Tuning a nanobody against a deazaflavin-dependent oxidoreductase

The target is a nitroreductase family deazaflavin-dependent oxidoreductase from Micromonosporaceae: MPIRRFVEYLGHQGWFARMNRSVLPPLDKAMTKVTGGRLIALGIVPALMLTTTGKKSGLPRNQPLAYIPDGENMVLIGSNWGGKKHPGWSYNLIANPKATARVKGKTYPVTARLLEGAERAEKWQKALAIWPAYATYQKRCAPRQIRLFLLTKD

The starting nanobody, numbered sequentially along its chain: QVQLQESGGGLVQAGGSLRLSCAASGSISGIYNMGWYRQAPGKLRELVAAIFSSGITYYADSVKGRFTISRDNAKNTVYLQMNSLKAEDTAVYYCNAVQYVNDDFNLYWGQGTQVTVSS

In silico complex, binder last:
């Protein structure tokens, strides 16, 4: 079905495309011996389709999100590009941590856990190493602390 | 798989300069950024500067205008030129490399080099 495949394509392209254009240049020009002939930094942050239960409505809410791989798990970062409010999906996950994630064409039931303390700090450091602009987003949205969630497959 | 060799730390008077170097070796294909972090005693490690494979750079606000990150692709080496040093810059400085392969991110860290700024 073309529409379903088009929606899956958009899920892979949405958040990544905006992020790459603002921070990362086209990488086709960076292919060198040093990089082994293929520079994979385009598409650096993979995307998933997250389905949460709406906090107010109780209805399914779908959103494409970038995630950071963490072994078999996935880390979601509620940066909202530095906006003052937390993203709506983060409130949904706090209210109901059961969700589904469609990753690379497969759908998984997942449980989300809000990260705090040292565990959050560790995952935040990895996120900053991958995408330093998160520091700018955190400064922009202060005093709110950007929420990090660990998604585990059920 | 990626080894990072840091050099150039030391003791310097406030207002002085130092240049840190970090040479990458091993399986360096897929490195998409390298950078410098620092950690003072009793503090969390903080990002100082990063350079992407494209040449785009990022700086912490505390070092903008004083520090410059650069890269020599022929030597697989990243540099941090630190000018107008302050006592607050005293820390262990760590080189970092981020590699993206097989849909995952691998982080590599150097051993750290001490920078001490005396008044």
């Amino acid at each position: 079905m073309p529409i379903r495949r088009f929606v899956e394509y958009l899920g892979h392209q949405g958040w990544f495309a905006r992020m790459n254009r603002s921070v990362l240049p086209p990488l086709d020009k960076a292919m060198t011996k040093v990089t082994g002939g293929r520079l994979i930094a385009l598409g650096i942050v993979p995307a998933l389709m997250l389905t949460t239960t709406g906090k107010k409505s109780g209805l399914p809410r779908n959103q494409p999100l970038a995630y950071i791989p963490d072994g078999e798990n996935m880390v979601l970062i509620g940066s909202n590009w530095g906006g003052k409010k937390h993203p709506g999906w983060s409130y949904n996950l706090i209210a109901n941590p059961k969700a589904t994630a469609r990753v690379k064409g497969k759908t998984y039931p997942v449980t989300a856990r809000l990260l705090e303390g040292a565990e959050r700090a560790e995952k935040w450091q990895k996120a900053l190493a991958i995408w330093p602009a998160y520091a700018t987003y955190q400064k922009r949205c202060a005093p709110r602390q950007i929420r990090l969630f660990l998604l585990t497959k059920d | 798989q990626v080894q990072l060799q840091e050099s150039g730390g030391g003791l310097v008077q406030a207002g002085g300069s130092l240049r840190l170097s970090c040479a990458a070796s091993g399986s360096i294909s897929g490195i998409y950024n390298m950078g410098w972090y620092r950690q003072a005693p009793g503090k969390l490690r903080e990002l100082v500067a990063a350079i992407f494979s494209s040449g785009i750079t990022y700086y912490a606000d505390s070092v903008k205008g004083r520090f410059t990150i650069s890269r020599d692709n022929a030597k697989n080496t990243v540099y941090l030129q630190m000018n107008s040093l302050k006592a607050e810059d005293t820390a262990v400085y760590y080189c970092n490399a981020v590699q993206y392969v097989n849909d995952d991110f691998n982080l590599y860290w150097g051993q750290g080099t001490q920078v001490t700024v005396s008044s």

All structures and binding effects here are computed predictions, not measurements.

What does S54->F/Y58->F do in the binder's CDR2, where S54 rests on target P25, and Y58 lies against P132 and A133 and hydrogen-bonds to T136? It is predicted to strengthen binding and becomes the running best. In a shifted pose, F54 only grazes target G11, while F58 keeps P132 and A133. That nonpolar patch may need no hydroxyl, though neither swap is tested alone.

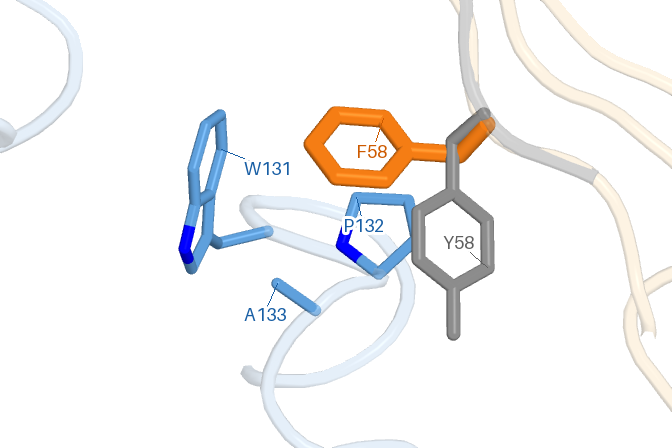
Y58->F by target W131, P132 and A133, with the old side chain gray, the new one orange and the target blue. The close-ups each come from a single predicted structure, whose polar contacts are dashed; some don't hold up in repeat predictions, and the text doesn't count them.

How does T57->W/F58->G/V98->F fare, given that T57 has no lasting contact, F58 covers target P132 and A133, and CDR3's V98 meets A129? Predicted affinity is far lower, and the model cannot place the binder reliably. Stripping the ring from 58 or crowding 98 could each be responsible.

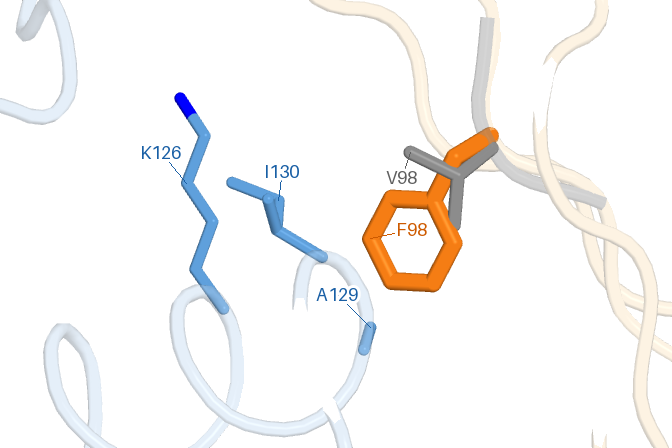
V98->F overlaid on the earlier pose, near target K126, A129 and I130.

What about A50->Y/V98->I, where CDR2's A50 just reaches target P132 and V98 sits on A129? This variant is much less likely to bind, by the model, and has no dependable pose. Both side chains grow, so space may be short beside these helical target residues.

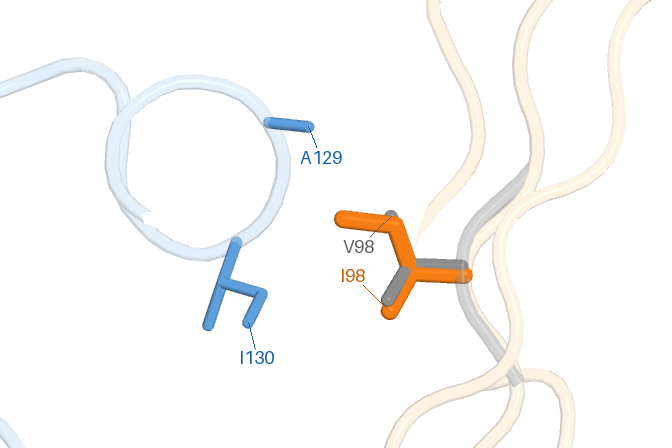
V98->I beside target A129 and I130.

What follows from G55->R/F105->T, when CDR2's G55 makes no regular contact and CDR3's F105 nestles among target P46, P69 and I130? It is expected to hurt badly, leaving the pose uncertain. Small, polar threonine probably cannot fill that hydrophobic site, although losing glycine's flexibility may also matter.

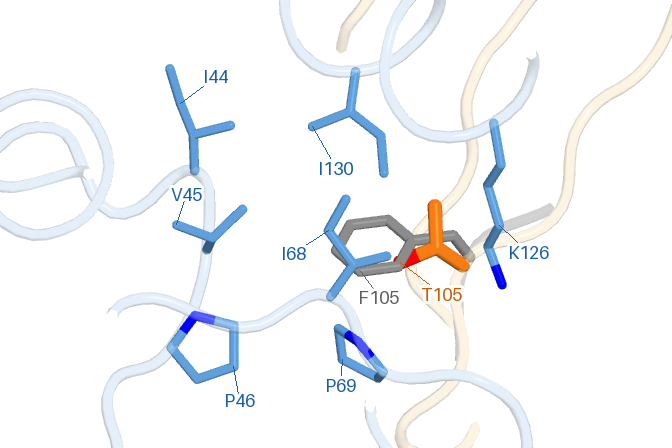
F105->T among target residues including P46, P69 and I130.

Consider Y32->R/F54->S/D104->H. CDR1's Y32 contacts target I44 and I130 and hydrogen-bonds to the I130 backbone, F54 skims G11, and CDR3's D104 forms a salt bridge with K126. Which way does this go? Predicted affinity is higher, making it the running best. The pose moves, and R32 hydrogen-bonds to the target's loop backbone at G43 and I44. S54 has no stable contact, H104 brushes target G71, and binder N33 loses its backbone bond to A129. Arginine's bonds may offset the losses, but the swaps share the credit.

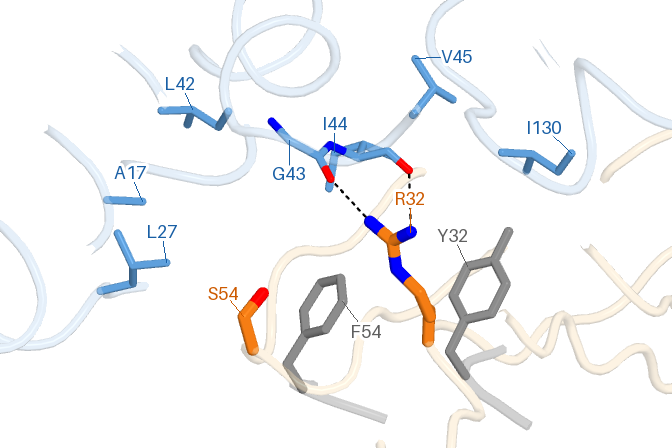
Y32->R and F54->S, with target residues including G43, I44 and I130.

What is the effect of N33->A/S54->Y, with CDR1's N33 now only lightly touching target A129 and I130, and S54 free of steady contacts? It is predicted to weaken binding greatly. The binder repositions, and neither new residue holds the target. Alanine lacks an amide to offer the target backbone, which may matter, but the contacts explain little.

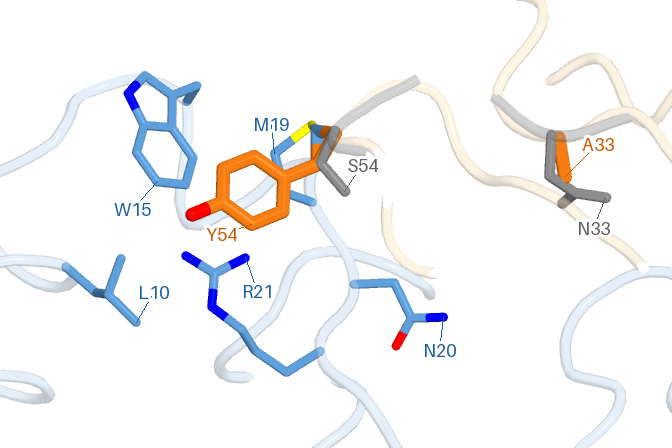
S54->Y and N33->A, with the old binder overlaid on the new pose near target W15, M19 and N20.

Where does H104->E/F105->L lead, when H104 grazes target G71 and F105 spans V45, P69 and I130? Predicted affinity falls steeply. E104 finds no partner, and L105 keeps P69 and I130 but loses V45. In the altered pose, binder Y37 gains contact and a backbone bond with target A129, and Y100 reaches target R4. These gains apparently cannot compensate, and leucine may fill the site less well than a ring.

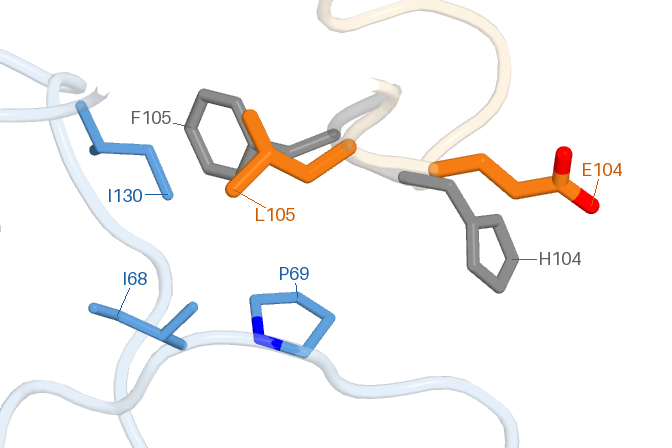
F105->L and H104->E, with the old binder overlaid on the new pose by target I68, P69 and I130.

How about R32->K/L107->F, where R32 bonds to the target backbone at G43 and I44, and CDR3's L107 leans on K126 and A129? This is expected to help, and takes over as the running best. K32 merely skims G43, while F107 adds I130 to leucine's contacts. As the pose adjusts, binder N33 hydrogen-bonds to the A129 and I130 backbone, and Y100 meets target P46. Fuller coverage of the helix plausibly contributes, though the lysine could too.

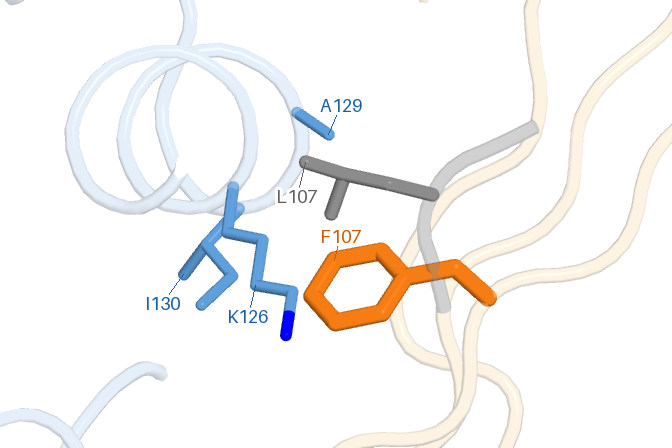
L107->F beside target K126, A129 and I130.

What happens with F58->I/V98->F/F107->W? F58 covers target W131, P132 and A133, V98 meets A129 and I130, and F107 lies along K126, A129 and I130. The variant is far less likely to bind, by the model, with no trustworthy placement. Enlarging both 98 and 107 may overcrowd the same helix, while 58 loses its flat face.

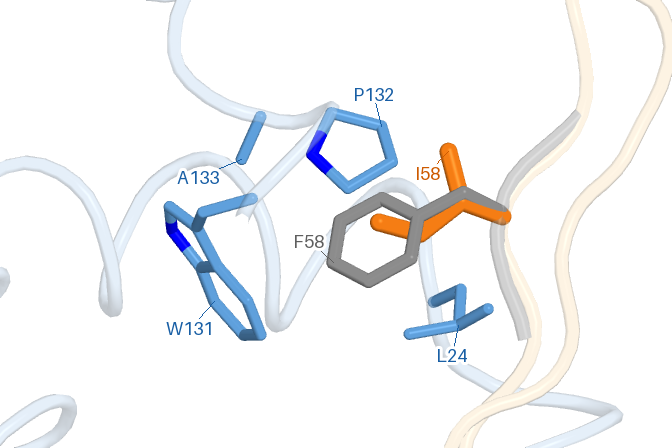
F58->I overlaid on the earlier pose, near target L24, W131, P132 and A133.

What does A50->V/F52->L bring, with A50 at the edge of target P132 and CDR2's F52 against I44, W131 and P132? Predicted affinity is lower. V50 now presses on P132, but L52 lets go of it, and binder V98 loses target I130. Two aliphatic side chains seem a poorer fit here than alanine beside a ring.

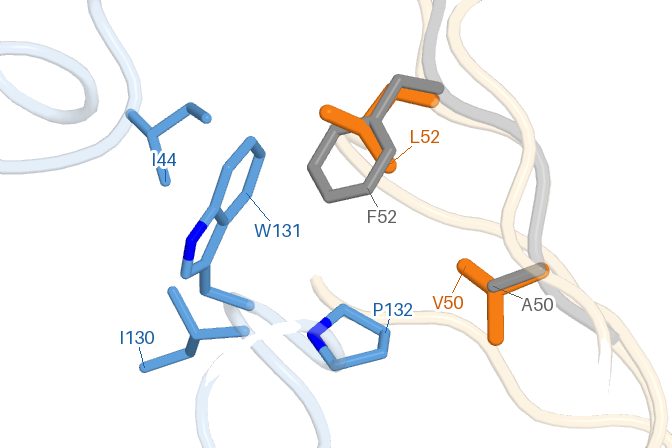
F52->L and A50->V near target I44, I130, W131 and P132.

And I56->A/F58->L, where CDR2's I56 touches target N20 and L42, and F58 covers W131, P132 and A133? It is expected to hurt considerably. The binder shifts, A56 meets target F16 instead, and L58 loses W131. Both swaps shrink hydrophobic side chains, probably loosening CDR2's fit.

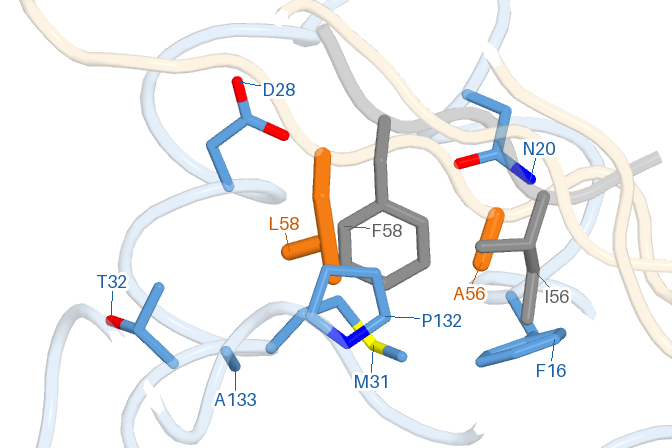
F58->L and I56->A, with target residues including F16, N20, P132 and A133.

What comes of N33->L/F107->L, given N33's bonds to the target backbone at A129 and I130, and F107's contacts with K126, A129 and I130? It is predicted to weaken binding sharply, and no convincing pose emerges. Earlier designs accommodated L107, so suspicion falls more on L33, whose side chain cannot hydrogen-bond.

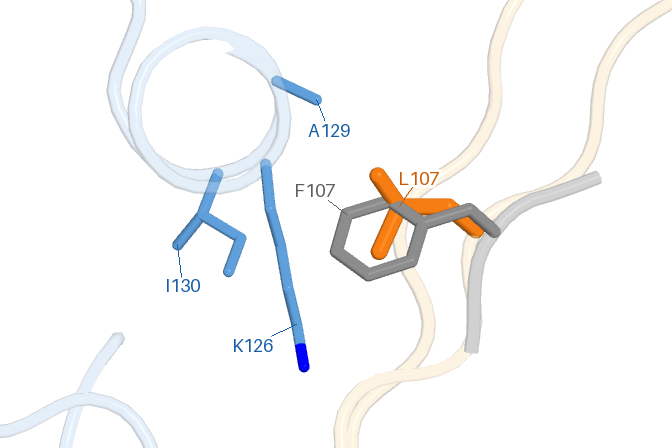
F107->L next to target K126, A129 and I130.

How does F52->Y/T57->I compare, when F52 lies against target I44, W131 and P132, and T57 brushes N20? It is less likely to bind, by the model. Y52 gains a hydrogen bond to the I130 backbone but loses P132, and I57 makes no lasting contact. The bond may not repay the cost of burying a hydroxyl, or the swap at 57 may be responsible.

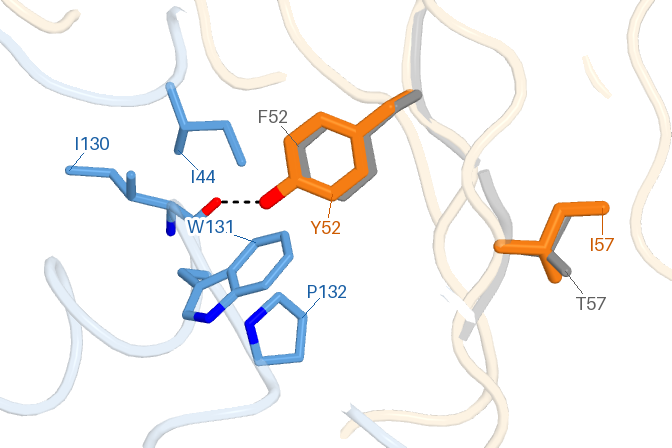
F52->Y and T57->I, with the old binder overlaid on the new pose by target I44, I130, W131 and P132.

What of F52->Y/Y100->S/D103->P? F52 has those same contacts, while in CDR3, Y100 rests on target P46 and P69, and D103 forms a salt bridge with target K104. Predicted affinity is much lower. In a changed pose, Y52 keeps phenylalanine's contacts and bonds to the I130 and W131 backbone. S100 disengages, however, and P103 only grazes P69. Losing the CDR3 ring and charge pair likely outweighs those bonds.

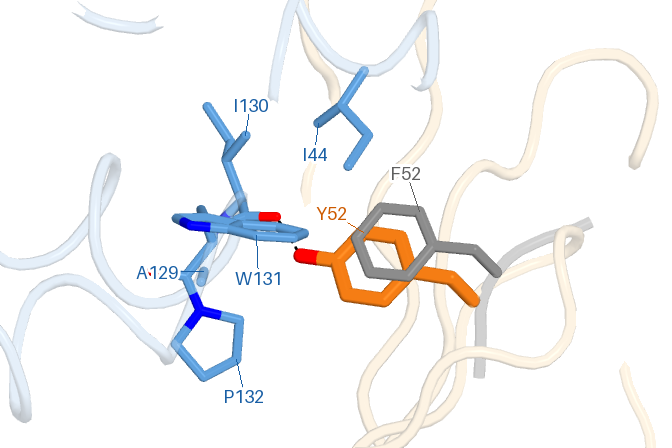
F52->Y among target I44, A129, I130, W131 and P132.

What results from N33->I/F52->M/H104->Y, with N33 bonded to the target's A129 and I130 backbone, F52 on I44, W131 and P132, and H104 just reaching G71? It is expected to hurt severely, and the model settles on no reliable pose. Removing the amide at 33 and the ring at 52 could both contribute.

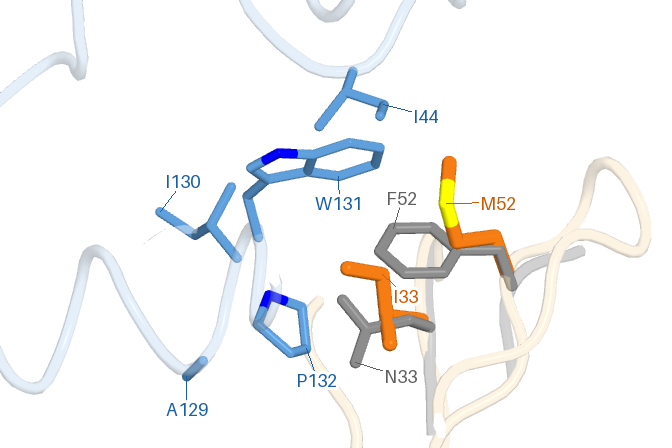
F52->M and N33->I near target I44, A129, I130, W131 and P132.

The best design overall carries Y32->K/Y58->F/D104->H/L107->F relative to the start, with far higher predicted affinity and a confidently modelled interface: QVQLQESGGGLVQAGGSLRLSCAASGSISGIKNMGWYRQAPGKLRELVAAIFSSGITFYADSVKGRFTISRDNAKNTVYLQMNSLKAEDTAVYYCNAVQYVNDHFNFYWGQGTQVTVSS

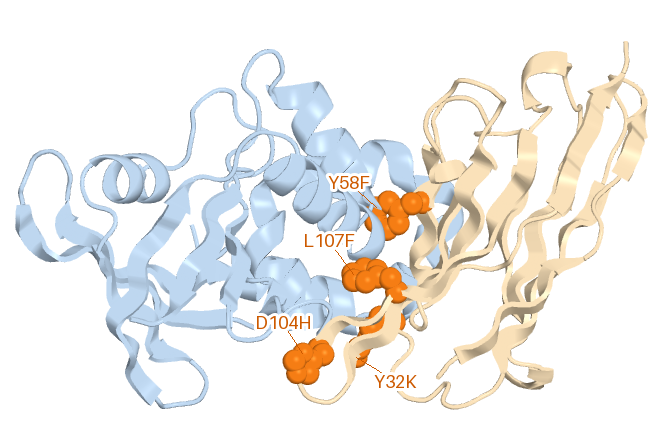
The final complex, with the target pale blue, the binder pale orange and side chains that differ from the start as orange spheres.

The predictions favor a binder that surrounds the target's largely nonpolar stretch from A129 to A133. They prefer phenylalanine at binder positions 52 and 58 around target W131 and P132, at 105 against I68, P69 and I130, and at 107 along K126, A129 and I130. Between these rings, compact A50 and V98 appear to suit, and N33 offers its amide to the target backbone.

Further out, the favored design keeps binder L47 on target P132, I56 on N20 and L42, and Y100 on P46 and P69, with salt bridges from D61 to target K139 and D103 to target K104. Since swaps always came in groups, these preferences are inferences. The predictions argue against removing the central rings, enlarging 50 or 98, making 33 nonpolar, or giving up hydrophobic contact in exchange for a hydrogen bond.